A surface that mixes exposed aromatic rings with charged side chains poses a chemical dilemma: a binder must cover the rings without stranding the charges away from water or a partner. Here that surface belonged to a bacterial peptidase M15A C-terminal domain-containing protein, and much of it was built from loops. All structures and binding outcomes below were predicted by computer, and none was measured in an experiment.

The target sequence: MKNFQLHELVDKVTFEAEGEAAWKHLDGNALLALDDLSDFFSLLKGIHVPVICNNWHSGGQFQFRGYRPPFYPAHLSPLGSAHRTGKAFDLDVRGYNAEDARRLIIANQDSTLLSKIMRMEADVGWLHIDVMETGRPRIYLFRA

The starting design, a 71-residue minibinder: AEEIAKSVMTPEDFEEYMKYVNKAAAVARRMKADRGLTRKLEPEMQKHSAKAIKILAKYYFEVGAKFAASQ

In silico complex, binder last:
Amino acid sequence: MKNFQLHELVDKVTFEAEGEAAWKHLDGNALLALDDLSDFFSLLKGIHVPVICNNWHSGGQFQFRGYRPPFYPAHLSPLGSAHRTGKAFDLDVRGYNAEDARRLIIANQDSTLLSKIMRMEADVGWLHIDVMETGRPRIYLFRA
Amino acid sequence: AEEIAKSVMTPEDFEEYMKYVNKAAAVARRMKADRGLTRKLEPEMQKHSAKAIKILAKYYFEVGAKFAASQ
């Protein structure tokens, strides 16, 4: 990963128990999509744009915006969630609210930097992306 | 997951674990009912989830073994 460290992408419990082995939980295409998304926003703005997933390592509240392990309660995340197979990330893009970030991605979805993104979640206060297979040629907006 | 947690935790830890699972679930229901609140409420939901999972972490290998056996 060029733009992200492992502790940004998994919860604290998984990271402390498994260390670097926790990379195995993250889908390879999802990781490429995330790195490319970070590059896309920095290219668009012409300066470095932070893209934030988890922040527990620096004292923040977010641990479950990336990988969600099997022990994560089903009441809080469906067993079929893309997060449970390391295919999804919930993100903040510095300087863009979630709706604006989604609109920019849709407007530029022909970019090769965005070509691996398959879905985004509509209407939420974070930017959800994932690489779940849809059978569609373009990014699918879903409501959970 | 709750059944597995109950089977490995002390009663005291299970009670505390379920307290935070239930608090997180209540916030999650509010977020689902009104997506306009998701930005405001997500940190609270994640905070409660983290507290529940911190308790479960004391039993990480026991819980992991039971999940693997259920596959």
């Amino acid at each position: 990963m060029k733009n992200f460290q492992l502790h940004e992408l998994v919860d604290k419990v998984t990271f402390e128990a498994e260390g670097e082995a926790a990379w195995k939980h993250l889908d390879g295409n999802a990781l490429l999509a995330l790195d490319d998304l970070s590059d896309f926003f920095s290219l668009l703005k012409g300066i470095h744009v932070p893209v934030i997933c988890n922040n527990w390592h620096s004292g923040g509240q977010f641990q479950f915006r990336g990988y969600r392990p099997p022990f994560y309660p089903a009441h809080l995340s469906p067993l079929g969630s893309a997060h449970r197979t390391g295919k999804a990330f919930d993100l903040d893009v510095r300087g863009y609210n979630a709706e604006d970030a989604r609109r920019l991605i849709i407007a530029n979805q022909d970019s090769t930097l965005l070509s691996k993104i398959m879905r985004m979640e509509a209407d939420v206060g974070w930017l959800h992306i994932d690489v779940m297979e849809t059978g569609r040629p373009r990014i699918y907006l879903f409501r959970a | 997951a709750e059944e597995i947690a109950k089977s490995v935790m002390t009663p005291e830890d299970f009670e505390e674990y379920m307290k935070y699972v239930n608090k997180a679930a209540a916030v999650a229901r509010r977020m689902k009912a009104d997506r306009g609140l998701t930005r405001k409420l997500e940190p609270e939901m994640q905070k409660h989830s983290a507290k529940a999972i911190k308790i479960l972490a004391k039993y990480y290998f026991e819980v992991g073994a039971k999940f693997a056996a259920s596959q």

The binder's third helix ran along the site. Its R35, R39 and E42 formed salt bridges with the target's E121, D92 and R65, while its Q46, I53 and Y60 lay against a series of target rings, including F62, F64 and F71. The first two helices reached the target loop carrying P73, H75 and L76. Each variant was made from the best design so far, called the parent sequence, and compared with it.

The binder bearing A to M at position 28 was predicted to perform like the parent sequence. Alanine had only grazed the target's L76, and methionine packed against it, but the binder's M31 lost contact with the target's W126. The gain and loss may have cancelled, and the swap was not kept.

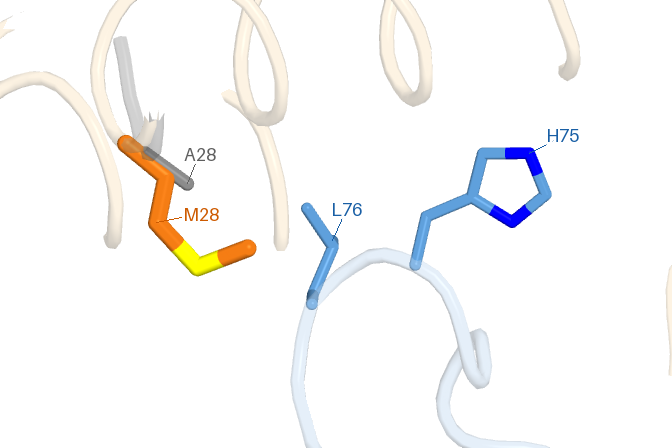
A to M at position 28 near the target's H75 and L76, with the old side chain gray, the new one orange and target residues blue. Dashes in these pictures mark polar contacts in a single prediction; the text follows the consensus of the predictions, so the two can differ.

For A to W at position 24, the forecast was much worse binding. Alanine had rested on the target's L76, and tryptophan reached Y72 and P73 as well. However, the binder's E2 and S49 lost their hydrogen bonds to the target's H75 and Y72, and its V21 left P73. The large ring probably crowded the loop, so the swap was dropped.

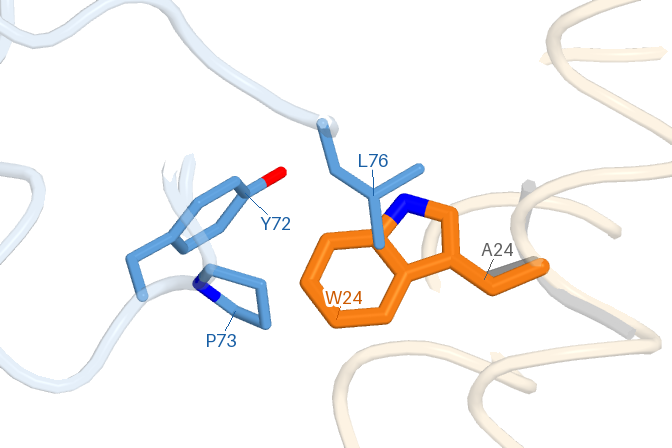
A to W at position 24, with the target's Y72, P73 and L76.

Calculations indicated that E to V at position 42 strongly disfavored complex formation. Glutamate had done double duty, laying its carbons against the target's F62 and W126 while its carboxylate paired with R65. Valine is shorter and uncharged, so it presumably left that arginine without a partner. No reliable bound arrangement emerged, and glutamate stayed.

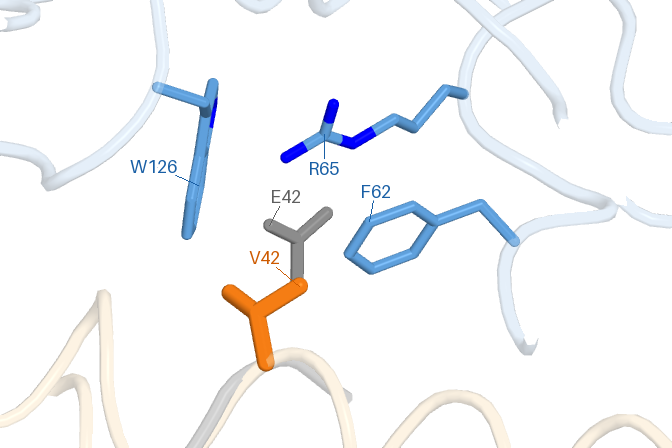
E to V at position 42, overlaid on the earlier design's pose, with the target's F62, R65 and W126.

Changing K to P at position 47 left a far weaker binder in the prediction. Lysine had packed against the target's Q61, whereas the rejected variant could not be placed with confidence. Proline lacks the amide hydrogen that a helix needs, and it probably distorted the binder's main contact helix.

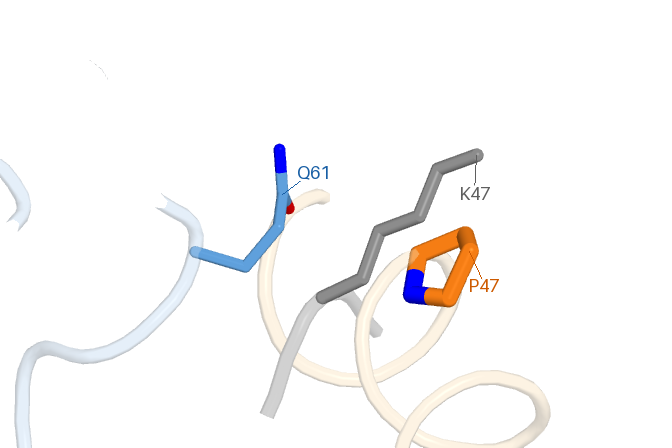
K to P at position 47, beside the target's Q61.

With M to R at position 31, K to L at position 47 and Y to F at position 60 swapped in, the binder was expected to end up far weaker. The original residues had touched the target's W126, Q61 and the patch around F71, respectively. The swaps put a charge where methionine had met a ring, removed a lysine's charge and deleted the hydroxyl that bonded to the target's E18. The binding geometry became uncertain, no single swap could be blamed, and all were discarded.

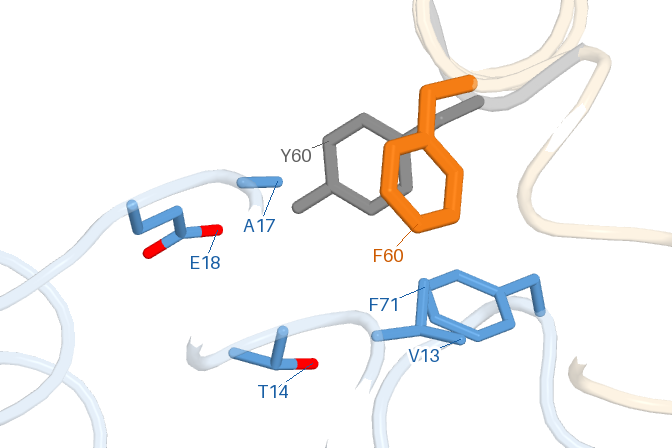
Y to F at position 60, overlaid on the earlier design's pose, with the target's V13, T14, A17, E18 and F71.

With A to S at position 24, the modelled complex seemed just as tightly bound. Serine packed on the target's L76 as alanine had. Its small hydroxyl apparently fitted but offered no advantage, so the parent sequence stood.

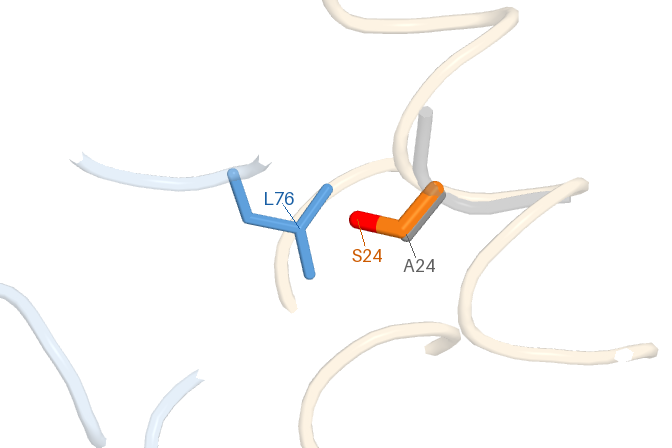
A to S at position 24, beside the target's L76.

The binder bearing A to G at position 24 outperformed the parent sequence in the prediction and replaced it. Glycine only brushed the target's L76, and the binder's V21 gained contact with H75, although its K47 and F67 lost contact with the target's Q61 and F71. Glycine usually costs helix stability, but here it may have let the loop settle closer. That reading also fitted serine's neutrality and tryptophan's penalty.

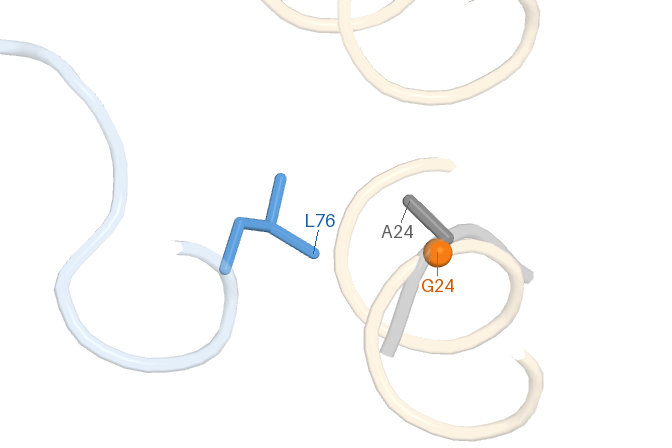
A to G at position 24, beside the target's L76.

For L to M at position 56, the computed verdict was likely no change in binding. Both side chains packed on the target's F71, and the binder's F67 regained that ring. Either hydrophobic residue seemed adequate, and leucine was retained.

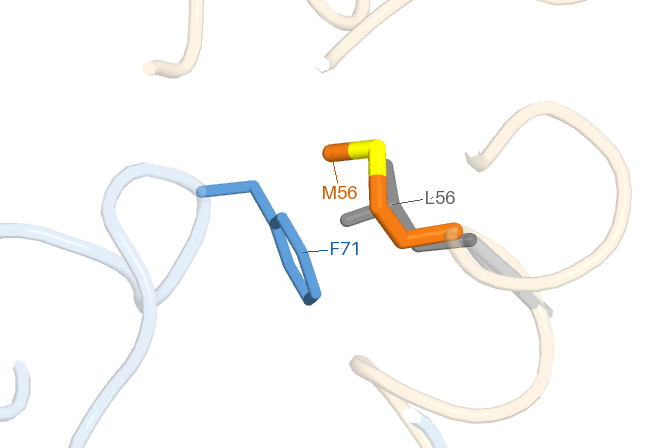
L to M at position 56, against the target's F71.

Calculations indicated that R to Q at position 35 was neutral toward complex formation. Glutamine preserved the packing on the target's D123 but gave up the salt bridge to E121, and the binder's I53 lost contact with the target's F71. Arginine stayed, although its ion pair, at one end of the site and perhaps exposed to water, seemed dispensable.

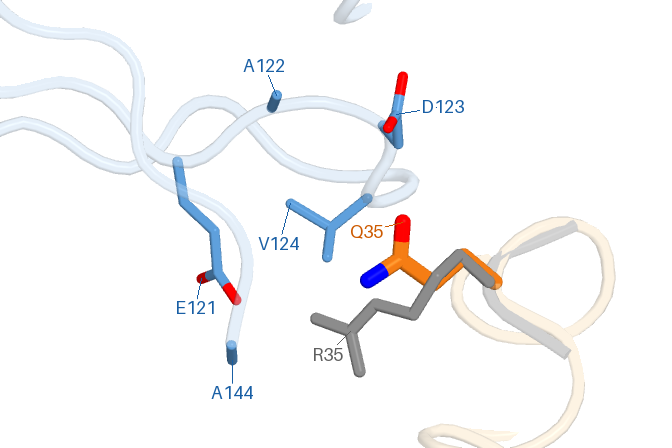
R to Q at position 35, with the target's E121, A122, D123, V124 and A144.

Together, M to L at position 31, E to I at position 42 and A to M at position 50 left a much weaker predicted binder. Methionine had packed on the target's W126, glutamate had paired with R65, and alanine had grazed Q63 and F64. The variant had no dependable placement and was set aside. Losing glutamate was a plausible cause, given the valine result, but the other swaps may have contributed.

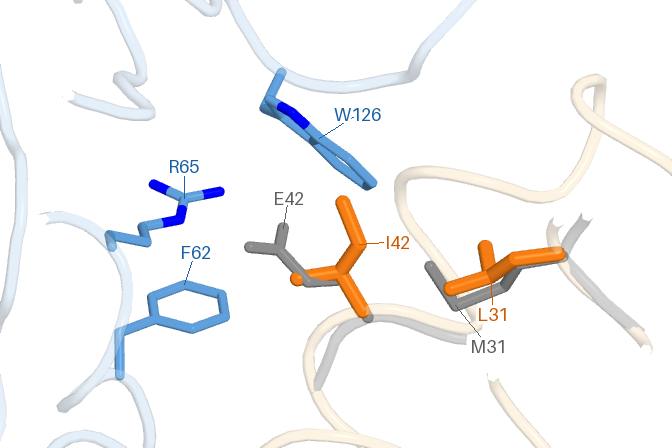
E to I at position 42 and M to L at position 31, overlaid on the earlier design's pose, with the target's F62, R65 and W126.

Once Y to D at position 60 was swapped in, the binder ended up far weaker in the model. Tyrosine had covered the target's V13, A17 and F71 and hydrogen-bonded to E18, whereas aspartate made no lasting contact. The binder's F67 also traded the target's P70 for F71. A short carboxylate probably could not cover this patch and may have been repelled by E18, so tyrosine remained.

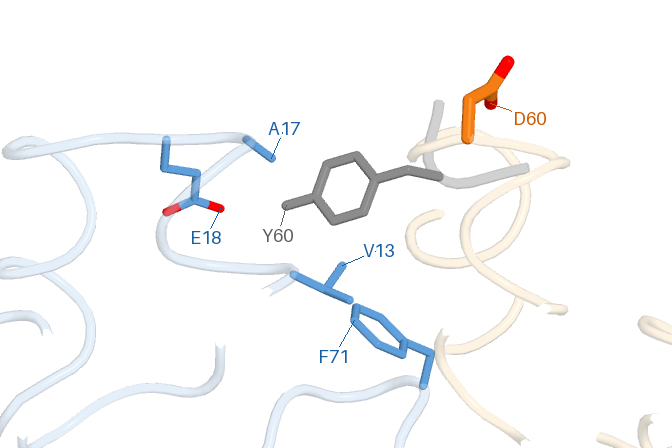
Y to D at position 60, with the target's V13, A17, E18 and F71.

With A to Q at position 5, the predicted complex seemed more tightly bound, and this variant became the parent sequence. Alanine had made no persistent contact, but glutamine's longer side chain hydrogen-bonded to the backbone of the target's F71. The binder's E2 and F67 also gained packing on the target's H75 and F71, so the benefit may have been shared.

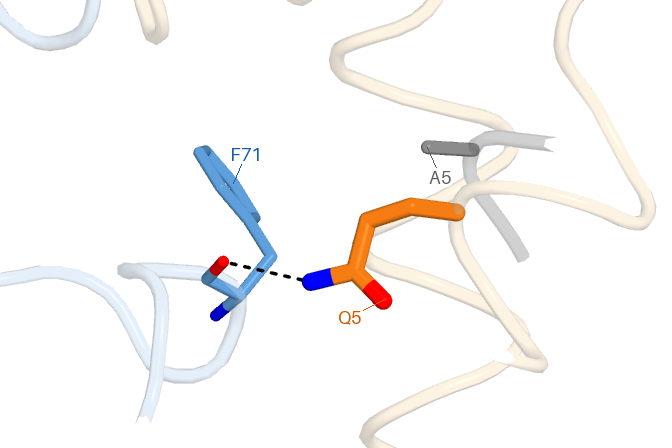
A to Q at position 5, near the target's F71.

The binder bearing R to S at position 39, S to V at position 49 and I to H at position 53 was predicted to fall far short of the parent sequence. Serine lost arginine's salt bridge to the target's D92 and its hydrogen bond to the G125 backbone. Valine still packed on the target's F64 and Y72 but could not hydrogen-bond to the latter. Histidine kept isoleucine's aromatic neighbors but lost the target's V13, and binder contacts with P73 and H75 also fell away. The penalty could not be apportioned, and none of the swaps was kept.

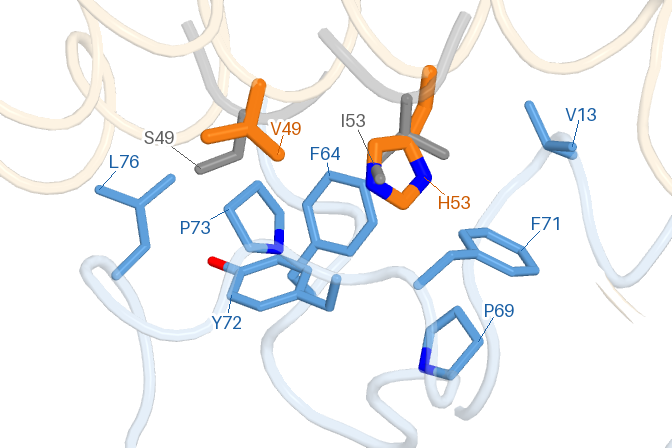
I to H at position 53 and S to V at position 49, with the target's V13, F64, P69, F71, Y72, P73 and L76.

For V to S at position 21, A to S at position 28 and A to G at position 57, the forecast was better binding, and all were carried forward. Position 21 now only skimmed the target's P73 and H75, and position 57 nearly let go of V13. Meanwhile, the target's H75 left the binder's E2, packed against its A25, M45 and new S28, and replaced Y72 as the hydrogen-bond partner of the binder's S49. The histidine seemed to have found room between the second and third helices, although no swap could be credited alone.

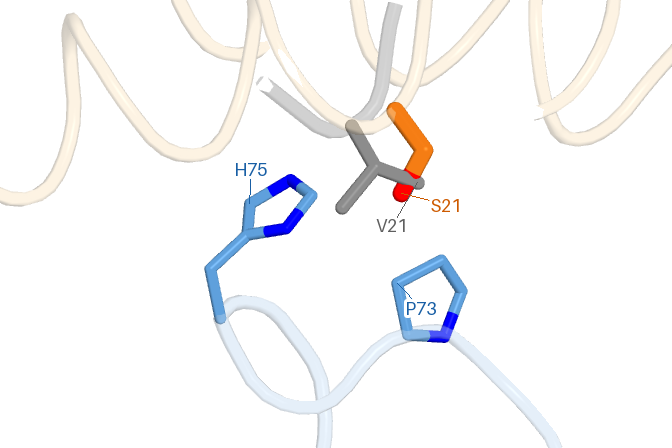
V to S at position 21, with the target's P73 and H75.

Calculations indicated that Q to D at position 5 neither favored nor disfavored the complex. Aspartate lost the hydrogen bond to the target's F71 backbone and made no stable contact in its place. That bond therefore seemed unnecessary in this background, and it may not have explained the earlier gain. Glutamine was retained.

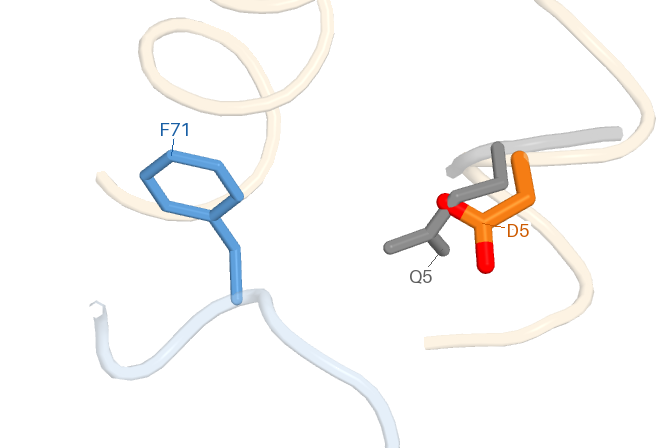
Q to D at position 5, near the target's F71.

Changing S to I at position 21 left a weaker predicted binder. Isoleucine packed on the target's P73, H75 and L76, where serine had made only glancing contact. Yet the binder's A25, S28 and M45 all lost H75, and its S49 again bonded to the target's Y72. Like valine before it, the branched side chain probably kept the histidine from settling between the helices, so serine stayed.

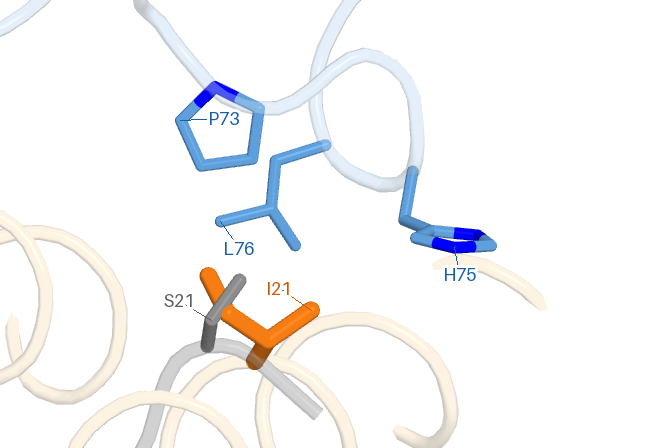
S to I at position 21, with the target's P73, H75 and L76.

The best design overall carried the swaps to Q5, S21, G24, S28 and G57. It was predicted to bind far better than the starting design, with a confidently modelled interface.

Its sequence: AEEIQKSVMTPEDFEEYMKYSNKGAAVSRRMKADRGLTRKLEPEMQKHSAKAIKILGKYYFEVGAKFAASQ

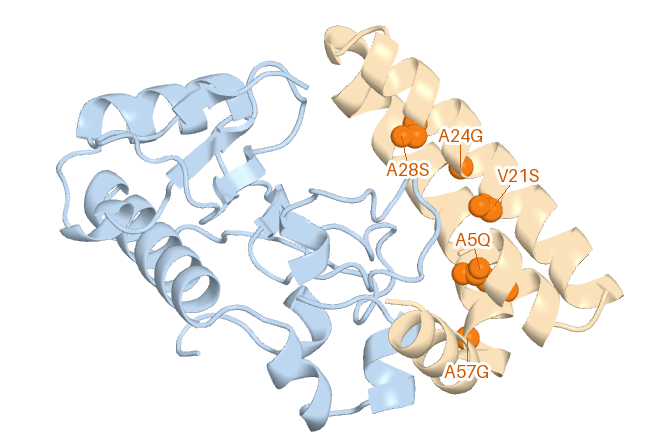
The whole final complex, with the target pale blue, the binder pale orange and side chains that differ from the start as orange spheres.

For this target, the predictions favored an unbroken third helix, free of proline at position 47, with a glutamate at position 42 to meet the target's R65 and a tyrosine at position 60 to cover V13, A17 and F71 while bonding to E18. Valine at the former and aspartate at the latter were heavily penalized. The binder's R39, S49 and I53 appeared worth preserving, although they were tested only together, and its T38 and Q46 supplied untested hydrogen bonds to the target backbone. Position 56 accepted either leucine or methionine, and positions 5 and 35 tolerated other polar residues. Opposite the target's P73, H75 and L76, the predictions favored small side chains, with glycine at position 24 and serine at position 21. Bulk at those positions was best avoided, since it added local contacts but appeared to cost a better fit for the loop as a whole.